# Editing a minibinder against phage tail assembly chaperone G

The surface covered by the binder was a mostly helical face of phage tail assembly chaperone G from Streptococcus, where tyrosines and aliphatic side chains lie among charged residues beside an acidic loop. All structures and outcomes here were computed by a model and, though plausible, have not been checked by experiment.

Target sequence, possibly a single domain: MSKLKITIKNKYGEEEVRRSKEITARDYRDFLVLRKKTESEEVDAVEVFDLELEFIVGLFEDVTVDELLDYTDYRQIYEIYLKVYEHLVGGGSDDEEGKK

Starting binder, the first baseline: SDEGLSPEERRVRRSNQLAYEFFLMKVPQLVRHFRHAHPGGSPALFRRVEQIVERQTREAEKLFGKPVTEFNASEAIDAIFAIHDELDELAQ

Modelled complex:
Amino acid sequence: MSKLKITIKNKYGEEEVRRSKEITARDYRDFLVLRKKTESEEVDAVEVFDLELEFIVGLFEDVTVDELLDYTDYRQIYEIYLKVYEHLVGGGSDDEEGKK
Amino acid sequence: SDEGLSPEERRVRRSNQLAYEFFLMKVPQLVRHFRHAHPGGSPALFRRVEQIVERQTREAEKLFGKPVTEFNASEAIDAIFAIHDELDELAQ
Repeated sequence: MSKLKITIKNKYGEEEVRRSKEITARDYRDFLVLRKKTESEEVDAVEVFDLELEFIVGLFEDVTVDELLDYTDYRQIYEIYLKVYEHLVGGGSDDEEGKK
Repeated sequence: SDEGLSPEERRVRRSNQLAYEFFLMKVPQLVRHFRHAHPGGSPALFRRVEQIVERQTREAEKLFGKPVTEFNASEAIDAIFAIHDELDELAQ
């Protein structure tokens, strides 16, 4: 399974590609925990946004929450999270197993 | 179904399915945020919120020429932000 790659902006407005750590079963479990928590009626959208950012950042050794908040626009953060979602939920590797 | 689709068409269909699932995850979060910001809001106010969600979804479908279930990632995110922006305007 290949590592996840994202594009972010640095403080000069330049695009940089970052690669995730090896994605493990613990990361997937943490994603399921995130999904359960963020789907609760008890968590507002600001708190959801913060939880999602912390999860994204935790997949990388060289990405910080402040870096994303300060230099990457809000739309681009949604694009990053959707890419993370696709990687984790979509399986990512080989989809030849079309039995269902 | 994906019968008769090329491998590329299957990948696109799966990608669009994930984009739609993302839309279905995010839009209720926008509505919930609005509710949390307006704890004394009337039933009429929240009916306007639902009307905004429905109308902005239909406007996005008209813009992109297809149902929201077939949007790609960019289109799904555009639709989410159209909803977000109008809810922000309603909130003043």

The 92-residue binder met this face with helices 1 (contact positions 18 to 36) and 3 (73 to 84). All edits were made in the binder, and each mutant was compared with the baseline, the best design up to that point.

## 1. Position 73

A to D at position 73 was predicted to strengthen binding. The aspartate packed against target L82, as alanine had, but brought a like charge near target E86. Elsewhere, binder M25 gained target Y81 and binder R32 gained target E39, while binder H36 lost target D44. The local contacts did not explain the improvement. This mutant became the baseline.

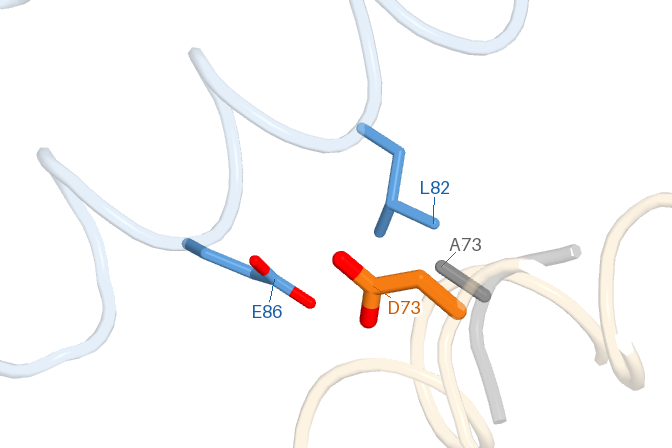
A to D at position 73 near target L82 and E86, with the old side chain gray, the new one orange and target residues blue. Here and below, any dashes link polar atoms that lie close in one sampled model; the text follows the consensus of the predictions, so the two can differ.

## 2. Position 77

I to V at position 77 lowered predicted affinity. Isoleucine had packed against target E79 and L82, whereas valine, one carbon smaller, reached only E79. Binder M25 also lost target Y81. Thinner hydrophobic packing may have been the cost in this setting, and the baseline stayed.

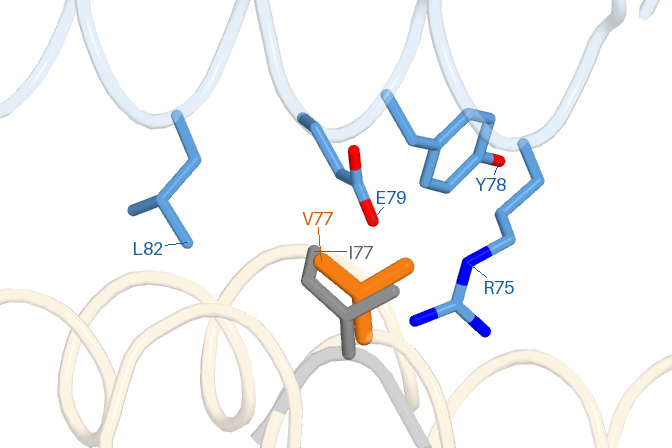
I to V at position 77, with target R75, Y78, E79 and L82.

## 3. Positions 14, 32 and 73

R to Y at positions 14 and 32, with D to K at 73, was predicted to weaken binding greatly. Binder Y14 packed on target G90, and binder K73 formed a salt bridge with target E86. Binder Y32, however, lost the arginine's hydrogen bonds to the backbone of target T38 and S40. That loss possibly outweighed the new charge pair, although no edit was isolated.

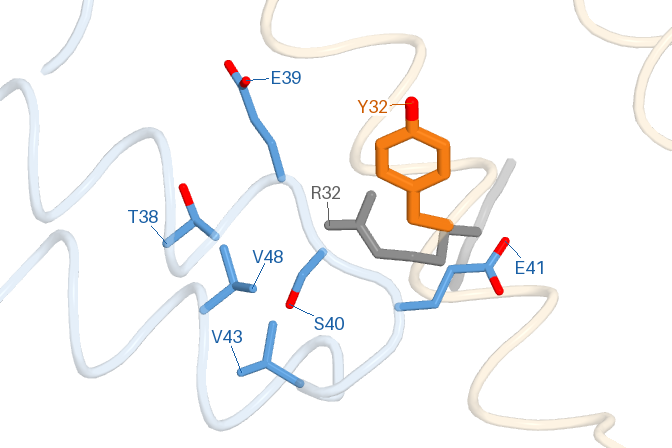
R to Y at position 32, with target T38, E39, S40 and E41.

## 4. Positions 11, 18, 21 and 22

With R to E at position 11, L to H at 18, E to A at 21 and F to K at 22, predicted affinity was far lower. The model could not place this mutant reliably. In the baseline, binder L18, E21 and F22 all touched target Y85, and F22 also lay against target Y78, Y81 and L82. Polar replacements at 18 and 22 probably suited this hydrophobic patch poorly.

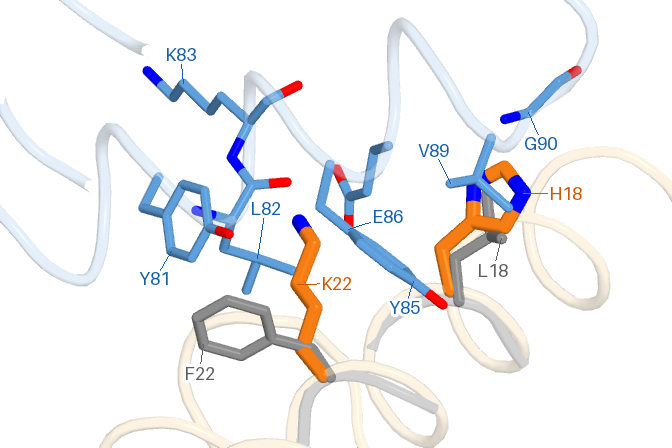
F to K at position 22 and L to H at 18, laid onto the baseline pose near target Y81, L82, Y85 and V89.

## 5. Positions 26, 33, 69 and 73

K to Q at position 26, H to L at 33, T to D at 69 and D to A at 73 together cut predicted affinity sharply. Binder Q26 lacked the lysine's salt bridge to target E52, and binder A73 only grazed target L82. Binder L33 still packed on target A45, while position 69 stayed clear of the interface. Undoing the first mutant's edit may have contributed.

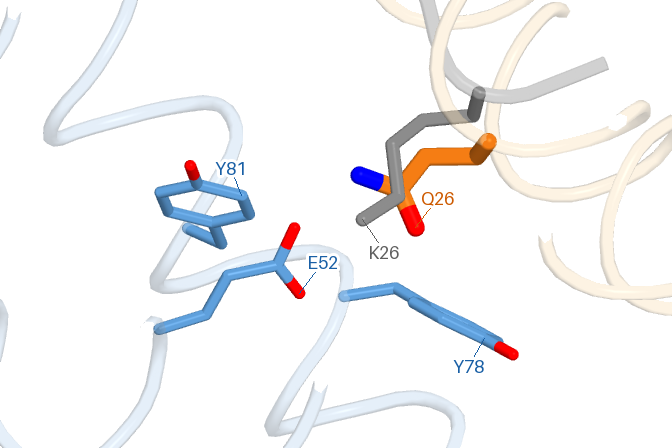
K to Q at position 26, with target E52, Y78 and Y81.

## 6. Positions 21, 26 and 32

E to Q at position 21, K to E at 26 and R to N at 32 gave much lower predicted affinity. Binder Q21 lost the hydrogen bond to target Y85. Binder E26 hydrogen-bonded to target Y78 but faced target E52 with a like charge, and the shorter binder N32 no longer bonded to the target backbone. Any of these could have mattered.

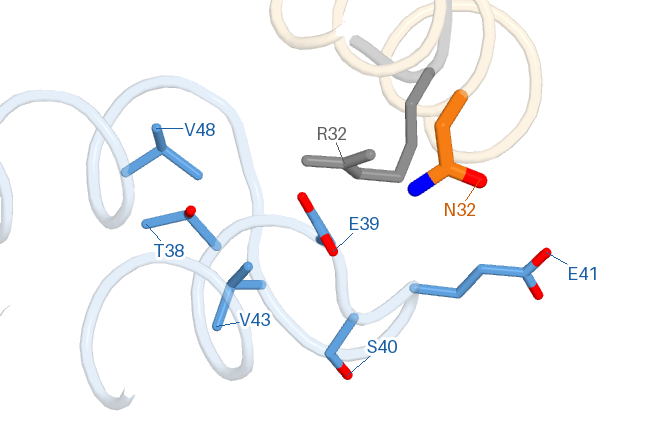
R to N at position 32, with target T38, E39, S40 and E41.

## 7. Positions 11, 22, 32 and 73

Binding was predicted to weaken greatly after R to Y at position 11, F to I at 22, R to H at 32 and D to S at 73. No dependable pose emerged. The mutant gave up both the ring that lay among the target's tyrosines and the arginine that reached its loop, a plausible double cost.

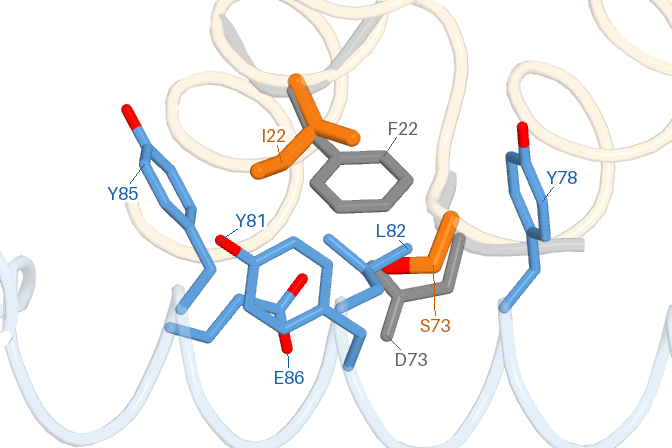
F to I at position 22 and D to S at 73, overlaid on the baseline pose with target Y78, Y81, L82, Y85 and E86.

## 8. Positions 21, 25, 29 and 81

E to R at position 21, M to L at 25, Q to Y at 29 and F to Y at 81 left predicted affinity far lower. Binder Y29 gained packing on target V48, but binder R21 lost the hydrogen bond to target Y85. Binder L25 drew away from target R35 and Y81, and the binder's new tyrosine at 81 lost most of the packing on target Y74, R75 and Y78. Both helices appeared to fit more loosely.

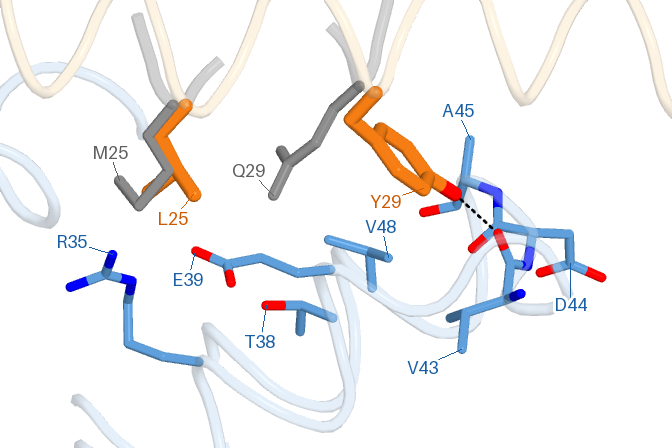
Q to Y at position 29 and M to L at 25, with target R35, T38 and V48.

## 9. Positions 18, 36, 77 and 81

L to M at position 18, H to F at 36, I to V at 77 and F to Y at 81 were predicted to weaken binding. Binder M18 lost target Y85, and binder F36 packed on target D44 instead of hydrogen-bonding to the backbone of target E41. Binder positions 77 and 81 stayed well packed this time, so the helix 1 losses were the likelier cause.

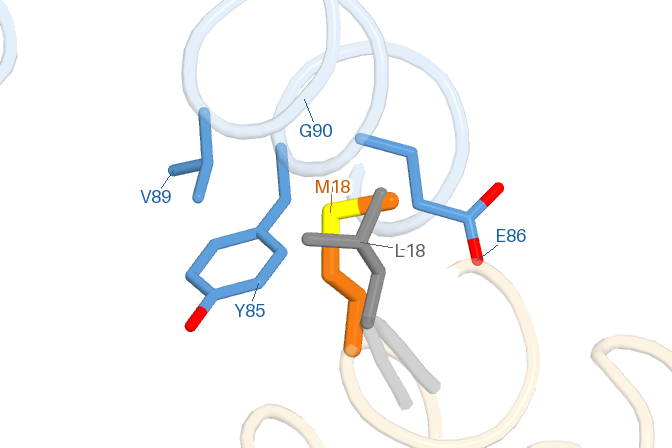
L to M at position 18, with target Y85, E86, V89 and G90.

## 10. Positions 22, 26, 73 and 85

Predicted affinity fell steeply with F to V at position 22, K to N at 26, D to N at 73 and D to E at 85. The binder's placement became uncertain. Valine was probably too small to cover the patch that binder F22 had filled, though the other edits may have shared the blame.

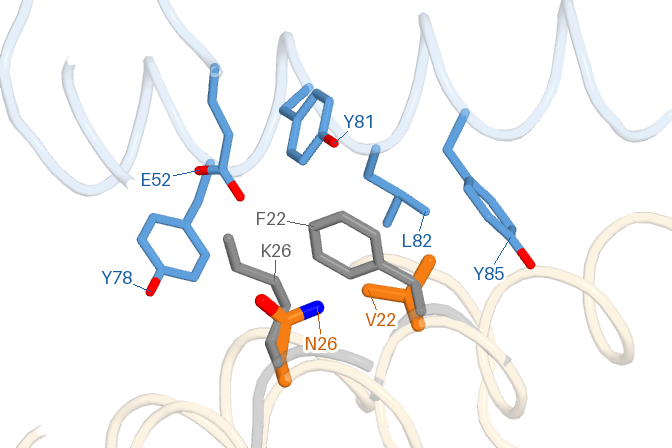
F to V at position 22 and K to N at 26, placed on the baseline pose with target E52, Y78, Y81, L82 and Y85.

## 11. Position 26

K to Q at position 26, alone, left predicted affinity essentially unchanged. Glutamine kept the packing on target Y78 but lost the salt bridge to target E52. That bridge thus seemed dispensable here, and this edit by itself did not account for mutant 5. The baseline kept its lysine.

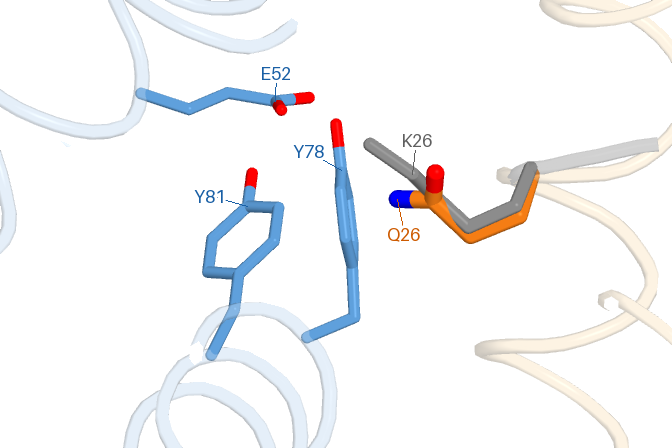
K to Q at position 26, beside target E52, Y78 and Y81.

## 12. Positions 29, 33, 77 and 81

Q to K at position 29, H to L at 33, I to V at 77 and F to V at 81 raised predicted affinity. Where glutamine had made only glancing contact, binder K29 formed a salt bridge with target E52 and a hydrogen bond to target T38. Binder L33 extended its packing from target A45 to D44 and V48. Both valines lay against target R75 and Y78, giving up target L82 and Y74.

The valine at 77 had been unfavorable alone, so the other edits presumably offset it or changed its setting. All four entered the baseline.

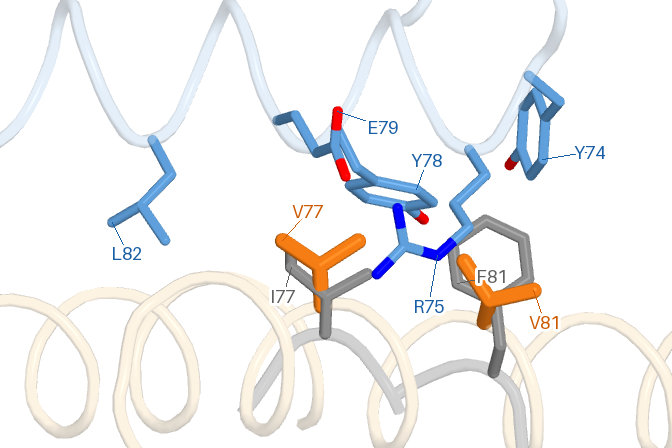
I to V at position 77 and F to V at 81, with target Y74, R75, Y78, E79 and L82.

## 13. Positions 26, 28 and 74

K to Q at position 26, P to A at 28 and S to D at 74 were predicted to strengthen binding. Binder Q26 kept its packing on target Y78 and Y81, leaving the salt bridge with target E52 to binder K29. Binder D74 lost the serine's hydrogen bonds to target R75 and sat near the like-charged target E79.

These contacts did not explain the gain. Position 28 made no lasting contact, but removing a proline may have steadied helix 1. This mutant became the baseline.

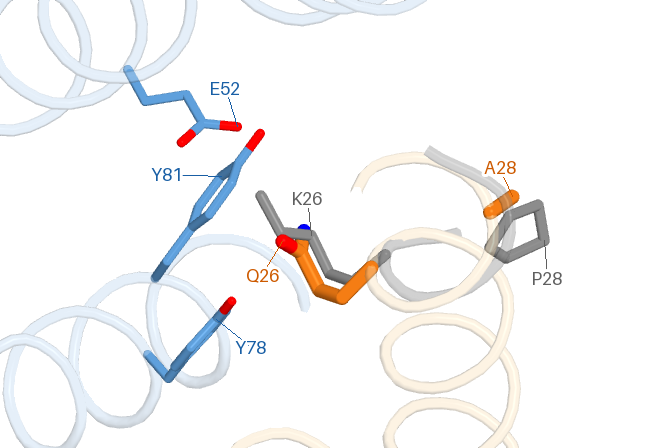
K to Q at position 26 and P to A at 28, with target E52, Y78 and Y81.

## 14. Positions 14, 21, 78 and 80

R to F at position 14, E to S at 21, D to V at 78 and I to F at 80 lowered predicted affinity greatly. The model found no convincing complex. In the baseline, binder E21 hydrogen-bonded to target Y85, binder D78 paired with target R75, and binder I80 packed on target Y78. Lost polar partners or crowding by phenylalanine could have been responsible.

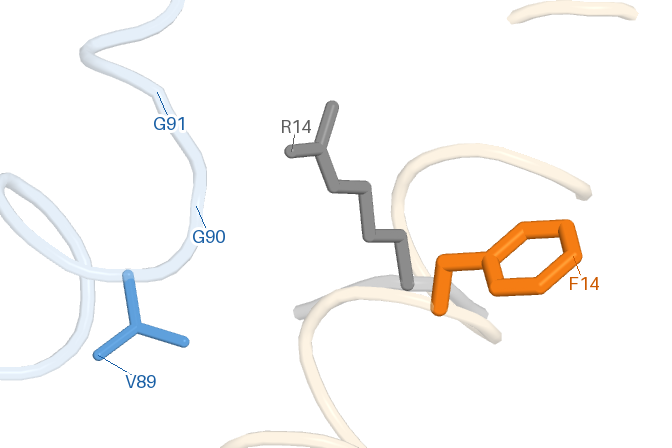
R to F at position 14, laid onto the baseline pose near target V89, G90 and G91.

## 15. Position 22

F to Y at position 22 made no appreciable difference to predicted affinity. The ring still packed on target Y81, L82 and Y85, and the tyrosine added hydrogen bonds to the backbone of target Y78 and L82. Binder L18 lost target Y85, perhaps cancelling any benefit. Phenylalanine was retained.

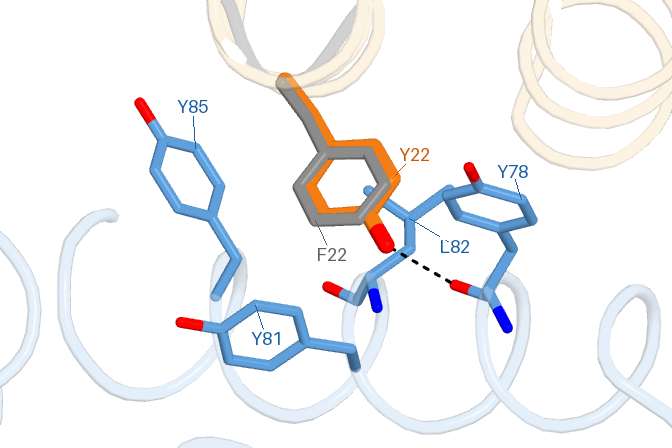
F to Y at position 22, with target Y78, Y81, L82 and Y85.

## 16. Position 29

K to M at position 29 was predicted to weaken binding severely. The mutant had no trustworthy pose. Methionine resembles lysine in length but cannot form its salt bridge with target E52, which suggested that this baseline relied on the charge. The need was not universal, since mutant 11 had managed with glutamine at both 26 and 29.

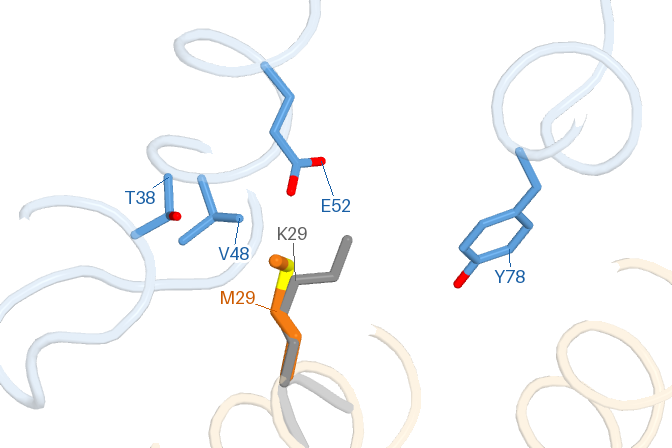
K to M at position 29, overlaid on the baseline pose with target T38, V48, E52 and Y78.

## 17. Positions 21, 29 and 36

With E to D at position 21, K to R at 29 and H to P at 36, predicted affinity was much lower. Binder R29 kept the salt bridge to target E52 and added contacts with target V48 and Y78. However, the shorter binder D21 lost the hydrogen bond to target Y85, and binder positions 33 and 36 both left target D44. Proline may have distorted the end of the helix.

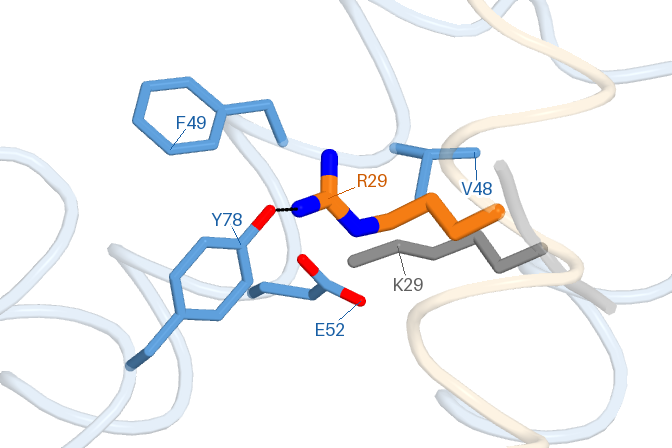
K to R at position 29, with target V48, F49, E52 and Y78.

## 18. Positions 28, 36 and 84

A to P at position 28, H to K at 36 and H to Q at 84 brought a large drop in predicted affinity. The binding arrangement could not be established. The mutant restored a proline within helix 1 and removed both the histidine on target D44 and the one that packed on target Y74 and hydrogen-bonded to target Y78. Their effects could not be separated.

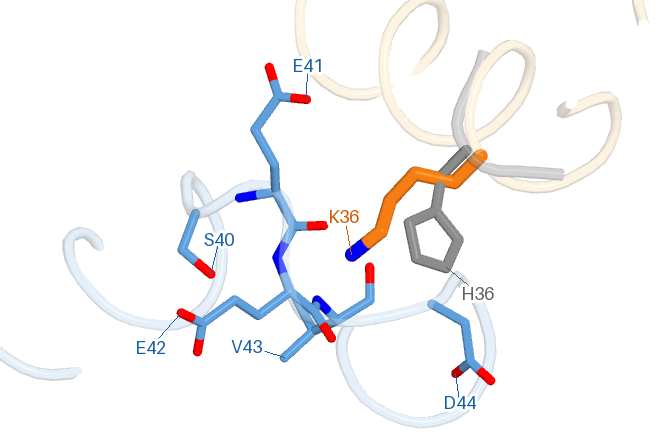
H to K at position 36, placed on the baseline pose beside the target loop from S40 to D44.

## 19. Positions 19, 22, 73 and 77

A to Y at position 19, F to L at 22, D to E at 73 and V to P at 77 were predicted to weaken binding greatly. Again, no reliable pose was obtained. Tyrosine may have crowded target L82 and E86, leucine lacked the ring that met the target's tyrosines, and proline could have disrupted helix 3.

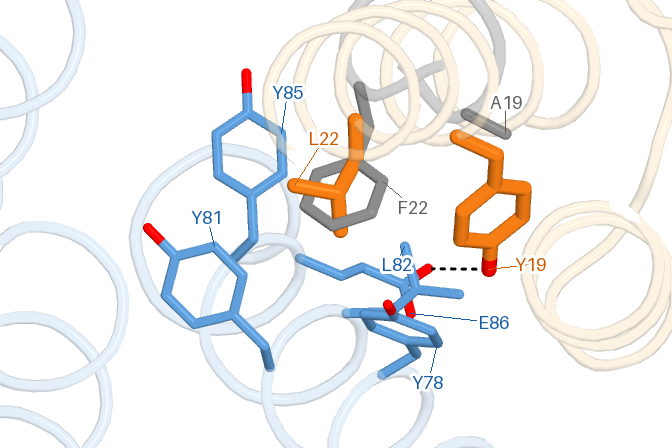
F to L at position 22 and A to Y at 19, laid onto the baseline pose with target Y78, Y81, L82, Y85 and E86.

## The final design

Mutant 13 was the best design overall, with a confidently modelled interface and far higher predicted affinity than the start. It carried the edits of mutants 1, 12 and 13.

Final sequence: SDEGLSPEERRVRRSNQLAYEFFLMQVAKLVRLFRHAHPGGSPALFRRVEQIVERQTREAEKLFGKPVTEFNDDEAVDAIVAIHDELDELAQ

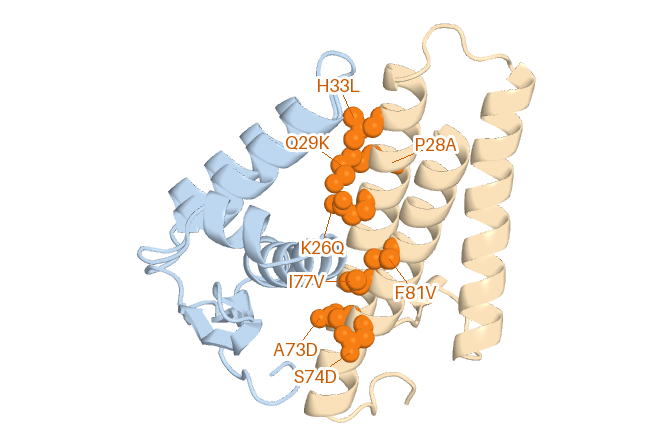
The final complex, with the target pale blue, the binder pale orange and side chains that differ from the start as orange spheres.

## What the target wants from a binder

The predictions favored an aromatic ring, F or Y, at binder position 22, lying against target Y81, L82 and Y85. Around it, binder L18 and M25 supplied hydrophobic packing, and binder E21 hydrogen-bonded to target Y85. Further along helix 1, they favored lysine at 29 facing target E52, with neutral glutamine sufficient at 26, arginine at 32 reaching the backbone of target T38, and leucine at 33 over target A45 and V48.

On helix 3, aspartate was favored over alanine at 73, despite the nearby target E86. Binder V77, I80, V81 and H84 packed around target Y78, while binder D78 paired with target R75.

The predictions argued against methionine at 29 and against valine at 77 as a lone edit. Non-aromatic residues at 22, replacements of binder E21 or R32, and added helical prolines also accompanied lower predicted affinity, but always alongside other edits, so those cautions are less certain.